Mutating a minibinder against an Acinetobacter NERD domain-containing protein

The target is a NERD domain-containing protein from Acinetobacter: LHKNRLELKNETDNIELNLAEKFKKAGFEVFCQYHPLDREVGEIDLIAVYENHVIVAEVKSTYIKSSIQEIYEYRNFTLNKAAYQLSKKVAHVRNEFLNQYFENLDDVKIHSWIIDTTLEFDHQYFDHHLKISIDEIIISLNGKGDFMDSIIGGRFDVEEAANSIDPLKFIDDIENDRFWKHQIGNYDSFMN

The starting minibinder: MEEEFKELLDEIKEFVREELEENMEAVDDLEDIVDEELKEEAKEDVKKFMVLVLFVLLLRAFKSFNGGDDDDDDDDDDLFFLAERRRRFRRLFQ

A model of the two together, with the target as the first chain:
């Protein structure tokens, strides 16, 4: 085993804290490494709230898959297991957490995401939970989604944007799979 | 300075094109022995990976030309995650 593989698995908590900070900077109220009273649910990696939207995320830091067999196992075992765990956590959020936070639950929208360090099976659903690469989340929350647009437009001295993204647009873009279409379009324009 | 930056962009473009060709050739070599669904996934992953590689290289070039060392620590975290992802495809077909 190479040291990098062990470090990625051991650093899941650091990734969760980093994600929590990026969500906070973007304007979400964040509950990271949340411990429900019901011990059977287990720790919830990330809860991020903005207006009537609640993101519940299972965060993985799986090692890069180096064979077709590892990709098969990732889909059929790793992601399915994450989805099973996330389903229990979403149920807890719906039944317990929301009552503490909202007066009317009818308008609350729960978004359940499996976030991993890998690209395989991005924007596919596992037990109704959306699998998303951490790269998409970080680039979007940092407000860098238009960085390549600026380079293509000839702006070589792009000022850093204020860390102010629109949380509702962020959620909508994720839920409608807009990030990759946009970035691939930029790639194609830049590469000709 | 602007001309030097454009030369760097041209070098990045050539590098990314070569890497894309190499990674797509590796995926094509899988056609005879791989489930069609996994083949489609691998092709999509190669493209997304090359998009991220380009993004990282452009970001590094931009920082180099705009005084790099004083840049936001968030960019360093992004580069760490993207660099781990970029290494992945060299091993995909072992």
């Amino acid at each position: 085993l190479h040291k990098n593989r062990l470090e990625l698995k051991n650093e899941t908590d650091n990734i969760e804290l980093n994600l929590a900070e990026k969500f906070k900077k973007a304007g979400f109220e964040v509950f990271c490494q949340y411990h429900p009273l019901d011990r059977e649910v287990g720790e919830i990696d990330l809860i991020a709230v903005y207006e009537n939207h609640v993101i519940v995320a299972e965060v993985k830091s799986t090692y890069i898959k180096s064979s077709i067999q590892e990709i098969y196992e990732y889909r059929n075992f790793t992601l399915n297991k994450a989805a099973y765990q996330l389903s229990k956590k979403v149920a807890h959020v719906r039944n317990e957490f929301l009552n503490q936070y909202f007066e009317n639950l009818d308008d609350v929208k729960i978004h359940s995401w499996i976030i991993d360090t890998t690209l395989e099976f991005d924007h596919q659903y596992f037990d109704h939970h959306l699998k998303i690469s951490i790269d998409e989340i970080i680039i979007s929350l940092n407000g860098k989604g238009d960085f390549m647009d600026s380079i293509i437009g000839g702006r070589f001295d792009v000022e850093e944007a204020a860390n102010s993204i629109d949380p509702l647009k962020f959620i909508d873009d994720i839920e409608n799979d807009r990030f990759w279409k946009h970035q691939i379009g930029n790639y194609d324009s830049f590469m000709n | 300075m602007e001309e030097e930056f454009k030369e760097l962009l041209d070098e990045i473009k050539e590098f990314v094109r070569e890497e894309l060709e190499e990674n797509m050739e590796a995926v094509d070599d899988l056609e005879d022995i791989v489930d069609e669904e996994l083949k489609e996934e691998a092709k999509e992953d190669v493209k997304k990976f090359m998009v991220l590689v380009l993004f990282v290289l452009l970001l590094r070039a931009f920082k180099s030309f705009n005084g790099g060392d004083d840049d936001d620590d968030d960019d360093d975290d992004d580069l760490f995650f993207l660099a781990e992802r970029r290494r992945r495809f060299r091993r995909l077909f072992q």

All structures and binding effects here are predicted rather than measured, and they could be wrong.

1. As a variant of the starting design, R85Q/L92T is predicted to bind about equally well. Arg85, on the binder's third helix, lies against the target's Thr118 and Leu119 and forms a salt bridge with Glu120. Neutral glutamine gives these up, while Thr92, in the binder's tail, loses only glancing contacts. The salt bridge seems dispensable, and the starting design remains the running best.

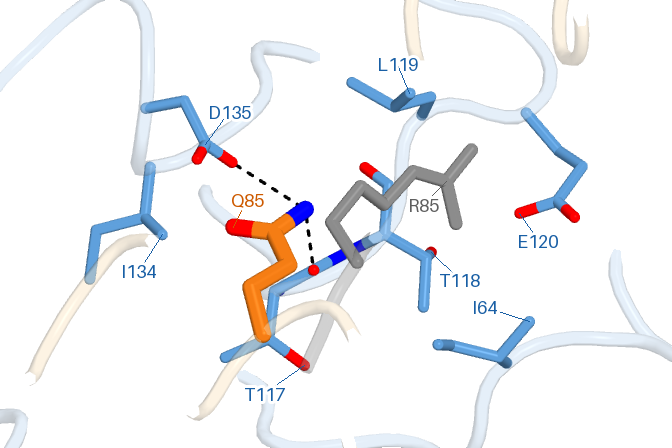
R85Q, with the old side chain in gray, the new one in orange and target residues, including Thr118, Leu119 and Glu120, in blue. Only one of the repeated predictions is pictured each time, with dashes for its possible hydrogen bonds; some don't hold up in repeat predictions, and the text doesn't count them.

2. The V16I/F55D/F80H/R88W variant is built from the running best, and its predicted binding is neither stronger nor weaker. Ile16 keeps valine's contacts with the target's Tyr187 and Met191, and His80 has little to lose. Trp88 drops a salt bridge to the target's Glu120 but still touches Ile64 and hydrogen-bonds to the Lys65 backbone. Surprisingly, the binder tolerates trading Phe55's largely hydrophobic contacts for an aspartate hydrogen bond to the target's Gln183.

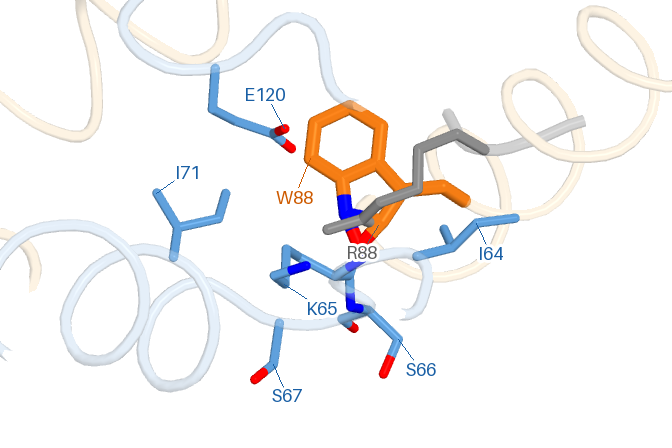
R88W beside the target's Ile64, Lys65 and Glu120.

3. With F93Y/Q94V, the modelled binder holds the target just as firmly. These are its last two residues. Phe93 only grazes the target's Ser66, and neither replacement finds a lasting partner, so the tip of the tail appears to contribute little.

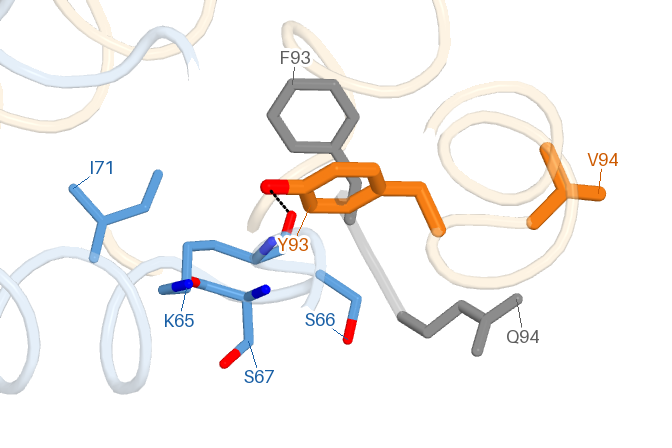
F93Y/Q94V near the target's Lys65, Ser66 and Ser67.

4. Under N66T/D78T, the interface is expected to become neither stronger nor weaker. Asn66, on the binder's second helix, hydrogen-bonds to the backbone of the target's Phe156, and the shorter threonine loses that bond. Binder position 78 only skims the target's Ile138 before and after. An exposed hydrogen bond can be cheap to lose because water takes its place.

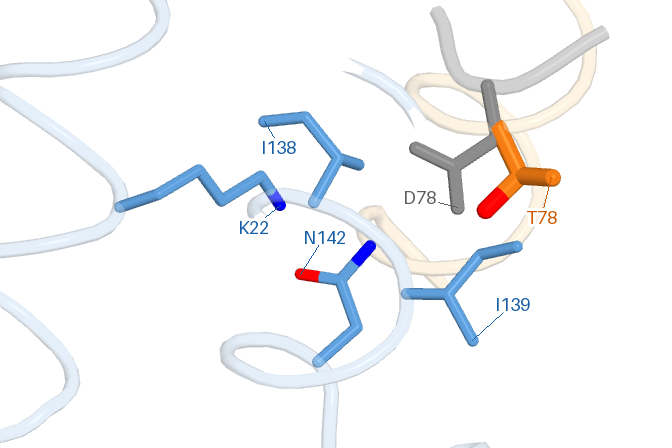
D78T near the target's Lys22, Ile138 and Asn142.

5. For mutant R17P/L20Q/F55Q/D74R, predicted binding is greatly diminished, and the pose shifts. Gln20 gains a hydrogen bond to the target's Tyr187, but Gln55 retains only a trace of phenylalanine's packing. Arg74 reverses a charge that paired with the target's Lys22 and Lys25. Pro17 still reaches the target's Met191, yet proline lacks the backbone NH a helix needs. Since aspartate is tolerated at 55, the proline and the charge reversal are plausible suspects.

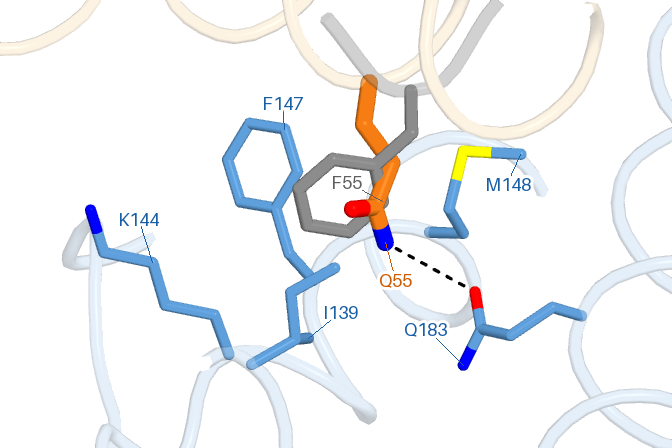
F55Q among the target's Ile139, Lys144, Phe147 and Met148.

6. Taken together, K13R/V51P/F55E/F81M appears to disfavor binding strongly in the model, and the binder shifts position. Arg13 preserves lysine's contacts, and Glu55 touches the target's Met148 and hydrogen-bonds to Gln183. Met81 loses the hydrophobic patch formed by the target's Ile15, Ile134 and Ile138. Pro51 lets go of the target's Trp180 and Ile184 and may distort the middle of the second helix, the binder's main contact surface. No single mutation can be assigned the blame.

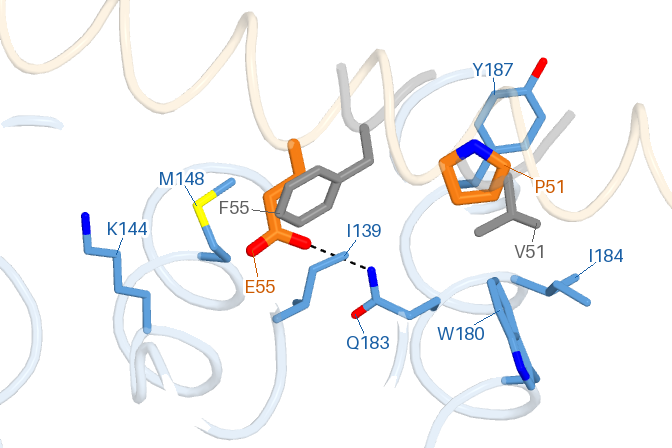
V51P/F55E with the target's Met148, Trp180, Gln183, Ile184 and Tyr187.

7. As a variant of the running best, K13I/E37Y/E41L/R88F is a far weaker predicted binder. The binder's Lys13, Glu41 and Arg88 originally hydrogen-bond to the target backbone at Phe190, Phe121 and Lys65, respectively, and its Glu37 pairs with the target's Arg75. Replacing them all with largely hydrophobic side chains may remove too much of the polar pattern that orients the binder. The variant cannot be placed reliably on the target, so its new contacts are unknown.

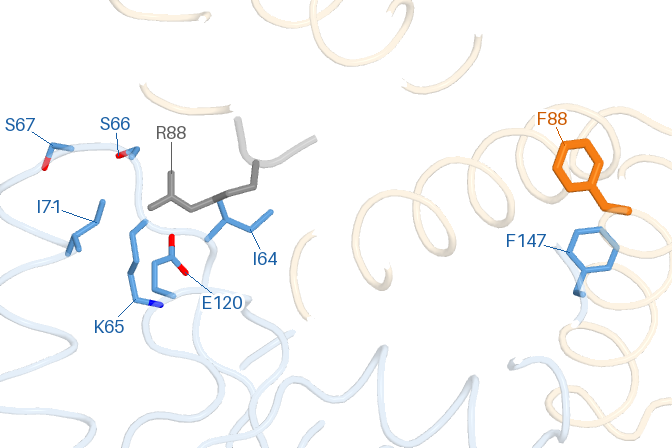
R88F, with the variant laid onto the earlier design's pose, near the target's Ile64, Lys65 and Glu120.

8. Built from the running best, the F5I/L58Y/D71K/R85L variant is computed to be much the weaker binder, with a shifted pose. Leu58 sits against the target's Phe147, Met148 and Phe190, whereas the larger tyrosine reaches toward Ile151 and the backbone of Arg155 and Phe156. Ile5 loses the target's Phe156, and neither Lys71 nor Leu85 engages the target. Position 85 has already given up its contacts harmlessly, so the changes at 5 and 58 look likelier causes.

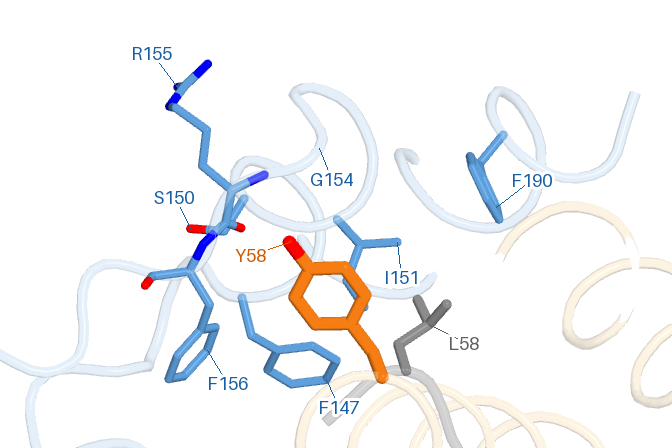
L58Y near the target's Phe147, Ile151, Arg155, Phe156 and Phe190.

9. With F49W/L92H, the binder is predicted to grip the target about as firmly. Trp49, on the second helix, turns a light touch on the target's Leu119 into fuller packing, and His92 settles against the target's Ser66. Extra contact at these sites brings no evident benefit.

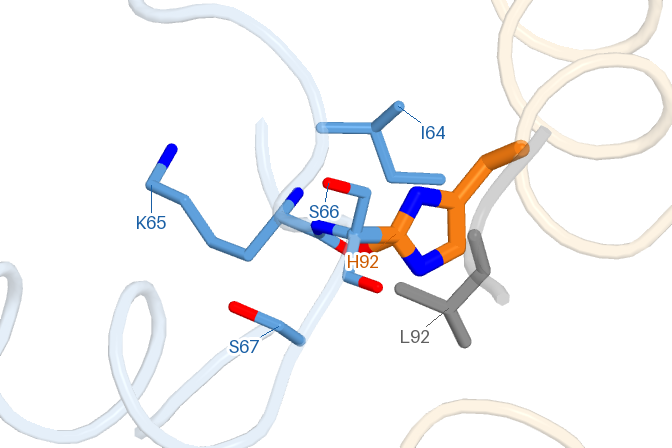
L92H, with the old binder laid onto the new pose, near the target's Lys65, Ser66 and Ser67.

10. Under L30K/K48R/F55Y/R85Q, the computed interface stays about as strong. Tyr55 keeps the ring against the target's Ile139, Phe147 and Met148 and adds a hydrogen bond to the Lys144 backbone. Arg48, like lysine, rests on the target's Trp180. These conservative swaps accompany two tolerated losses: Lys30 leaves the target's Ile68, and Gln85 again forgoes the salt bridge to Glu120.

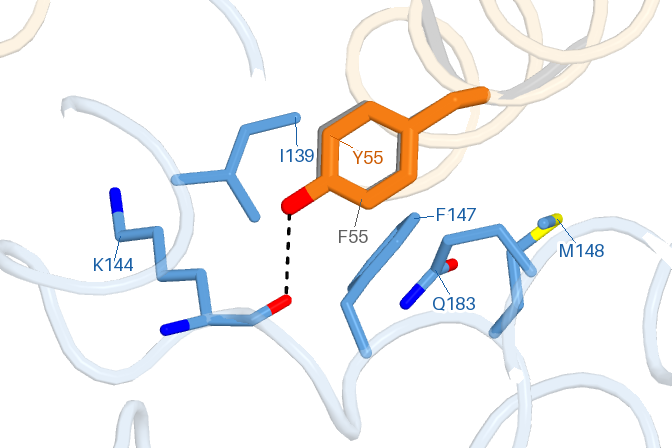
F55Y among the target's Ile139, Lys144, Phe147 and Met148.

11. For mutant L38E/M50Q/L54Y/L92G, predicted binding is diminished. Leu38, early in the second helix, nestles against the target's Ile68, Tyr72 and Phe121. Glutamate abandons this hydrophobic patch, and the binder's nearby Glu41 also loses Phe121. Tyr54 keeps most of leucine's partners but not the target's Met191, while Gln50 and Gly92 shed only faint contacts. The charge at 38 and the bulk at 54 are both plausible causes.

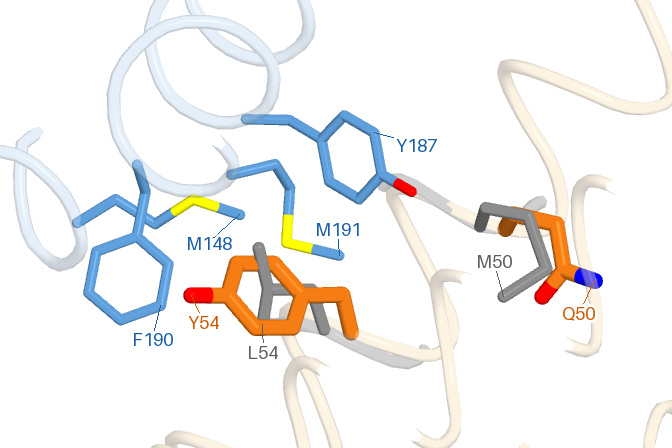
L54Y/M50Q with the target's Met148, Tyr187, Phe190 and Met191.

12. As a set, K6R/L9K/L59Y/L92M appears binding-neutral in the prediction. Arg6 loses the target's Phe156, but Lys9 still meets Phe190, probably through its hydrocarbon stem. Tyr59 keeps the target's Phe147 and adds Lys144, and Met92 leans on the target's Ser66. These positions seem to accept varied chemistry.

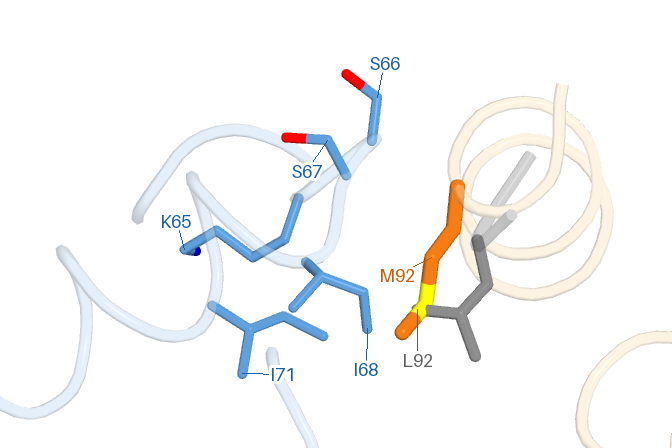
L92M near the target's Ser66, Ser67 and Ile68.

13. As a variant of the running best, M50F/D78Q/R87L/L92G is a stronger predicted binder, and all four mutations are carried forward. Gln78, longer than aspartate and uncharged, lies against the target's Ile138, which threonine only skimmed. Phe50 just brushes the target's Tyr187, Gly92 is similarly marginal at Ser66, and Leu87 makes no lasting contact. Elsewhere, the binder's Leu20 and Phe49 gain the target's Tyr187 and Ile64, respectively. Gln78 offers the most direct explanation, but its effect is not isolated.

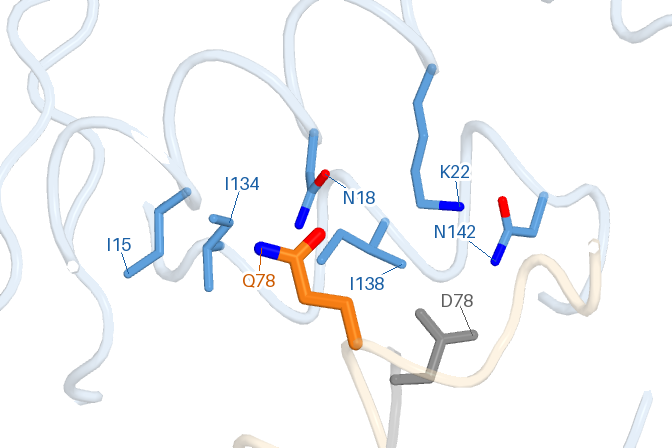
D78Q near the target's Lys22, Ile138 and Asn142.

14. The L38F/Q94L variant, built from the new running best, is expected to be neither stronger nor weaker. Phe38 keeps the target's Ile68 and exchanges Tyr72 for Ile71, while Leu94 loses a backbone hydrogen bond to the target's Ser66. Alongside the glutamate variant, this suggests that hydrophobic character matters more than exact shape at binder position 38.

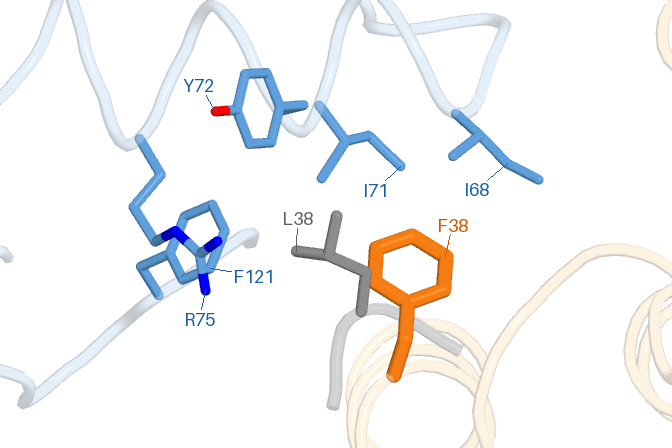
L38F beside the target's Ile68, Ile71 and Tyr72.

15. With L9T/E41K, the modelled binder holds on just as firmly. Position 9 makes only light contact with the target's Phe190 either way. Lys41 gives up glutamate's packing and hydrogen bond at the target's Phe121 and merely grazes Gln124. Losing that bond is therefore unlikely to explain trial 7 by itself.

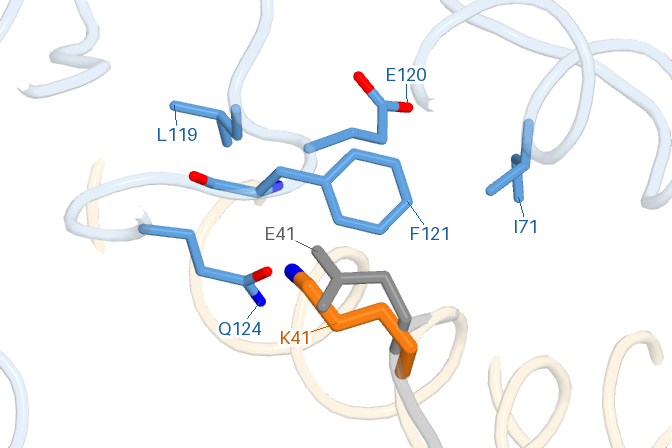
E41K near the target's Glu120, Phe121 and Gln124.

16. Under F5I/L59Q/L79Q/R86K, the predicted interface becomes weaker, and the pose moves. Ile5 and Gln59 still reach the target's Phe156 and Phe147, respectively, so the clearer losses are on the third helix. In the running best, Leu79 lies against the target's Asp135, Ile138 and Ile139, while Arg86 forms a salt bridge with Asp135 and hydrogen-bonds to the Thr117 backbone. Neither replacement keeps these contacts. Glutamine probably suits the isoleucines poorly, and lysine lacks arginine's broad hydrogen-bonding head.

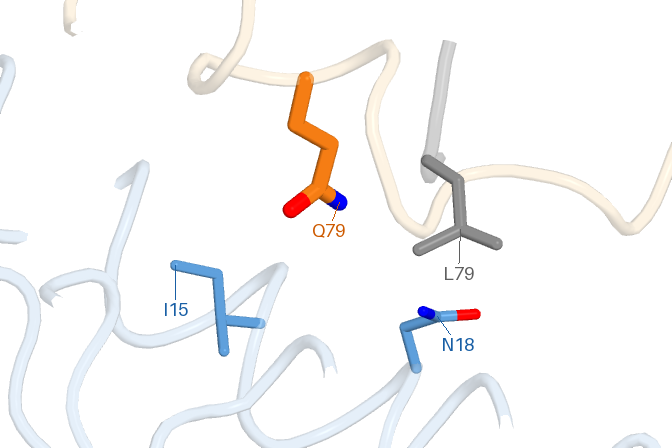
L79Q, with the old binder laid onto the new pose, and the target's Ile15 and Asn18.

17. For mutant K39Y/F50V, predicted binding is enhanced, and both mutations are carried forward. Compact Val50 fits against the target's Tyr187, which phenylalanine only brushed, while Tyr39 has no lasting target contact. The binder's Glu41 also gains a hydrogen bond to the target's Gln124, and its Leu54 regains Met148. The smaller side chain may let the second helix sit more snugly, though an indirect effect of Tyr39 cannot be excluded.

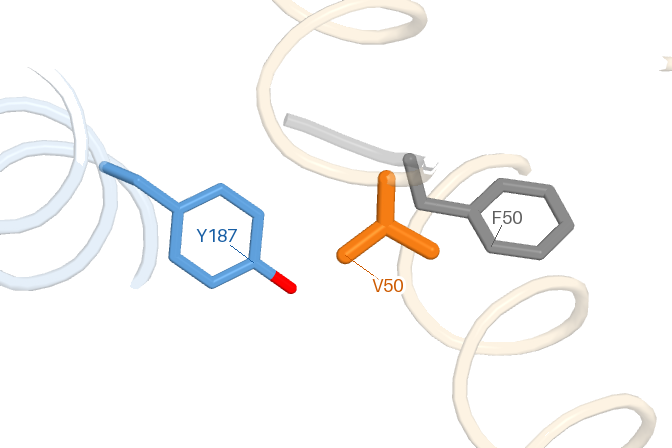
F50V beside the target's Tyr187.

The overall best design carries K39Y/M50V/D78Q/R87L/L92G relative to the start. It is predicted to bind far better, and its interface is modelled with confidence.

Its sequence: MEEEFKELLDEIKEFVREELEENMEAVDDLEDIVDEELYEEAKEDVKKFVVLVLFVLLLRAFKSFNGGDDDDDDDDDQLFFLAERRLRFRRGFQ

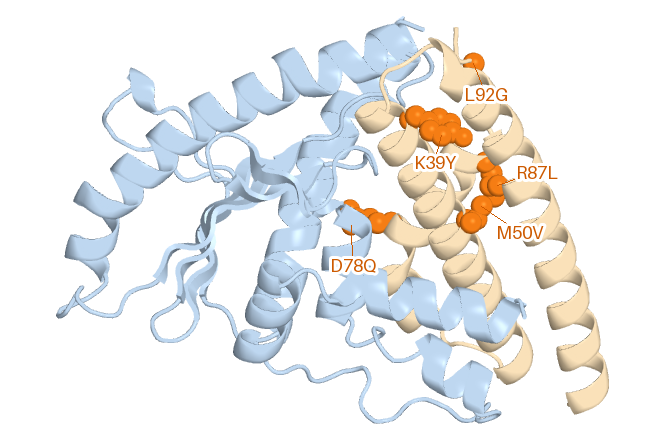
The whole final complex, with the target in pale blue, the binder in pale orange and the side chains that differ from the start as orange spheres.

For this target, the predictions favor a hydrophobic face along the binder's second helix. Val50, Val51, Leu52, Leu54 and Leu58 cover a surface that includes the target's Phe147, Met148, Trp180, Tyr187 and Phe190, and small to medium aliphatic side chains seem to suit it. The binder's Phe55 adjoins this face but is more forgiving, accepting tyrosine or even aspartate. Its Phe5 and Phe62 meet the target's Phe156, and position 38 appears to want leucine or phenylalanine for the patch around the target's Tyr72.

On the third helix, the predictions favor Gln78 and a hydrophobic Leu79 against the target's Ile138, with Arg86 paired to Asp135. The binder's Asp75 and Asp76 complement the target's Lys25 and Lys144, and on the first helix, Lys13 hydrogen-bonds to the target's Phe190 backbone.

The changes to avoid are inferred from combined mutations: proline within the helices, tyrosine at 54 or 58, isoleucine at 5, a negative charge at 38, a polar residue at 79, and stripping several polar contacts at once. Binder positions 9, 41, 85 and the end of the tail appear to leave more freedom.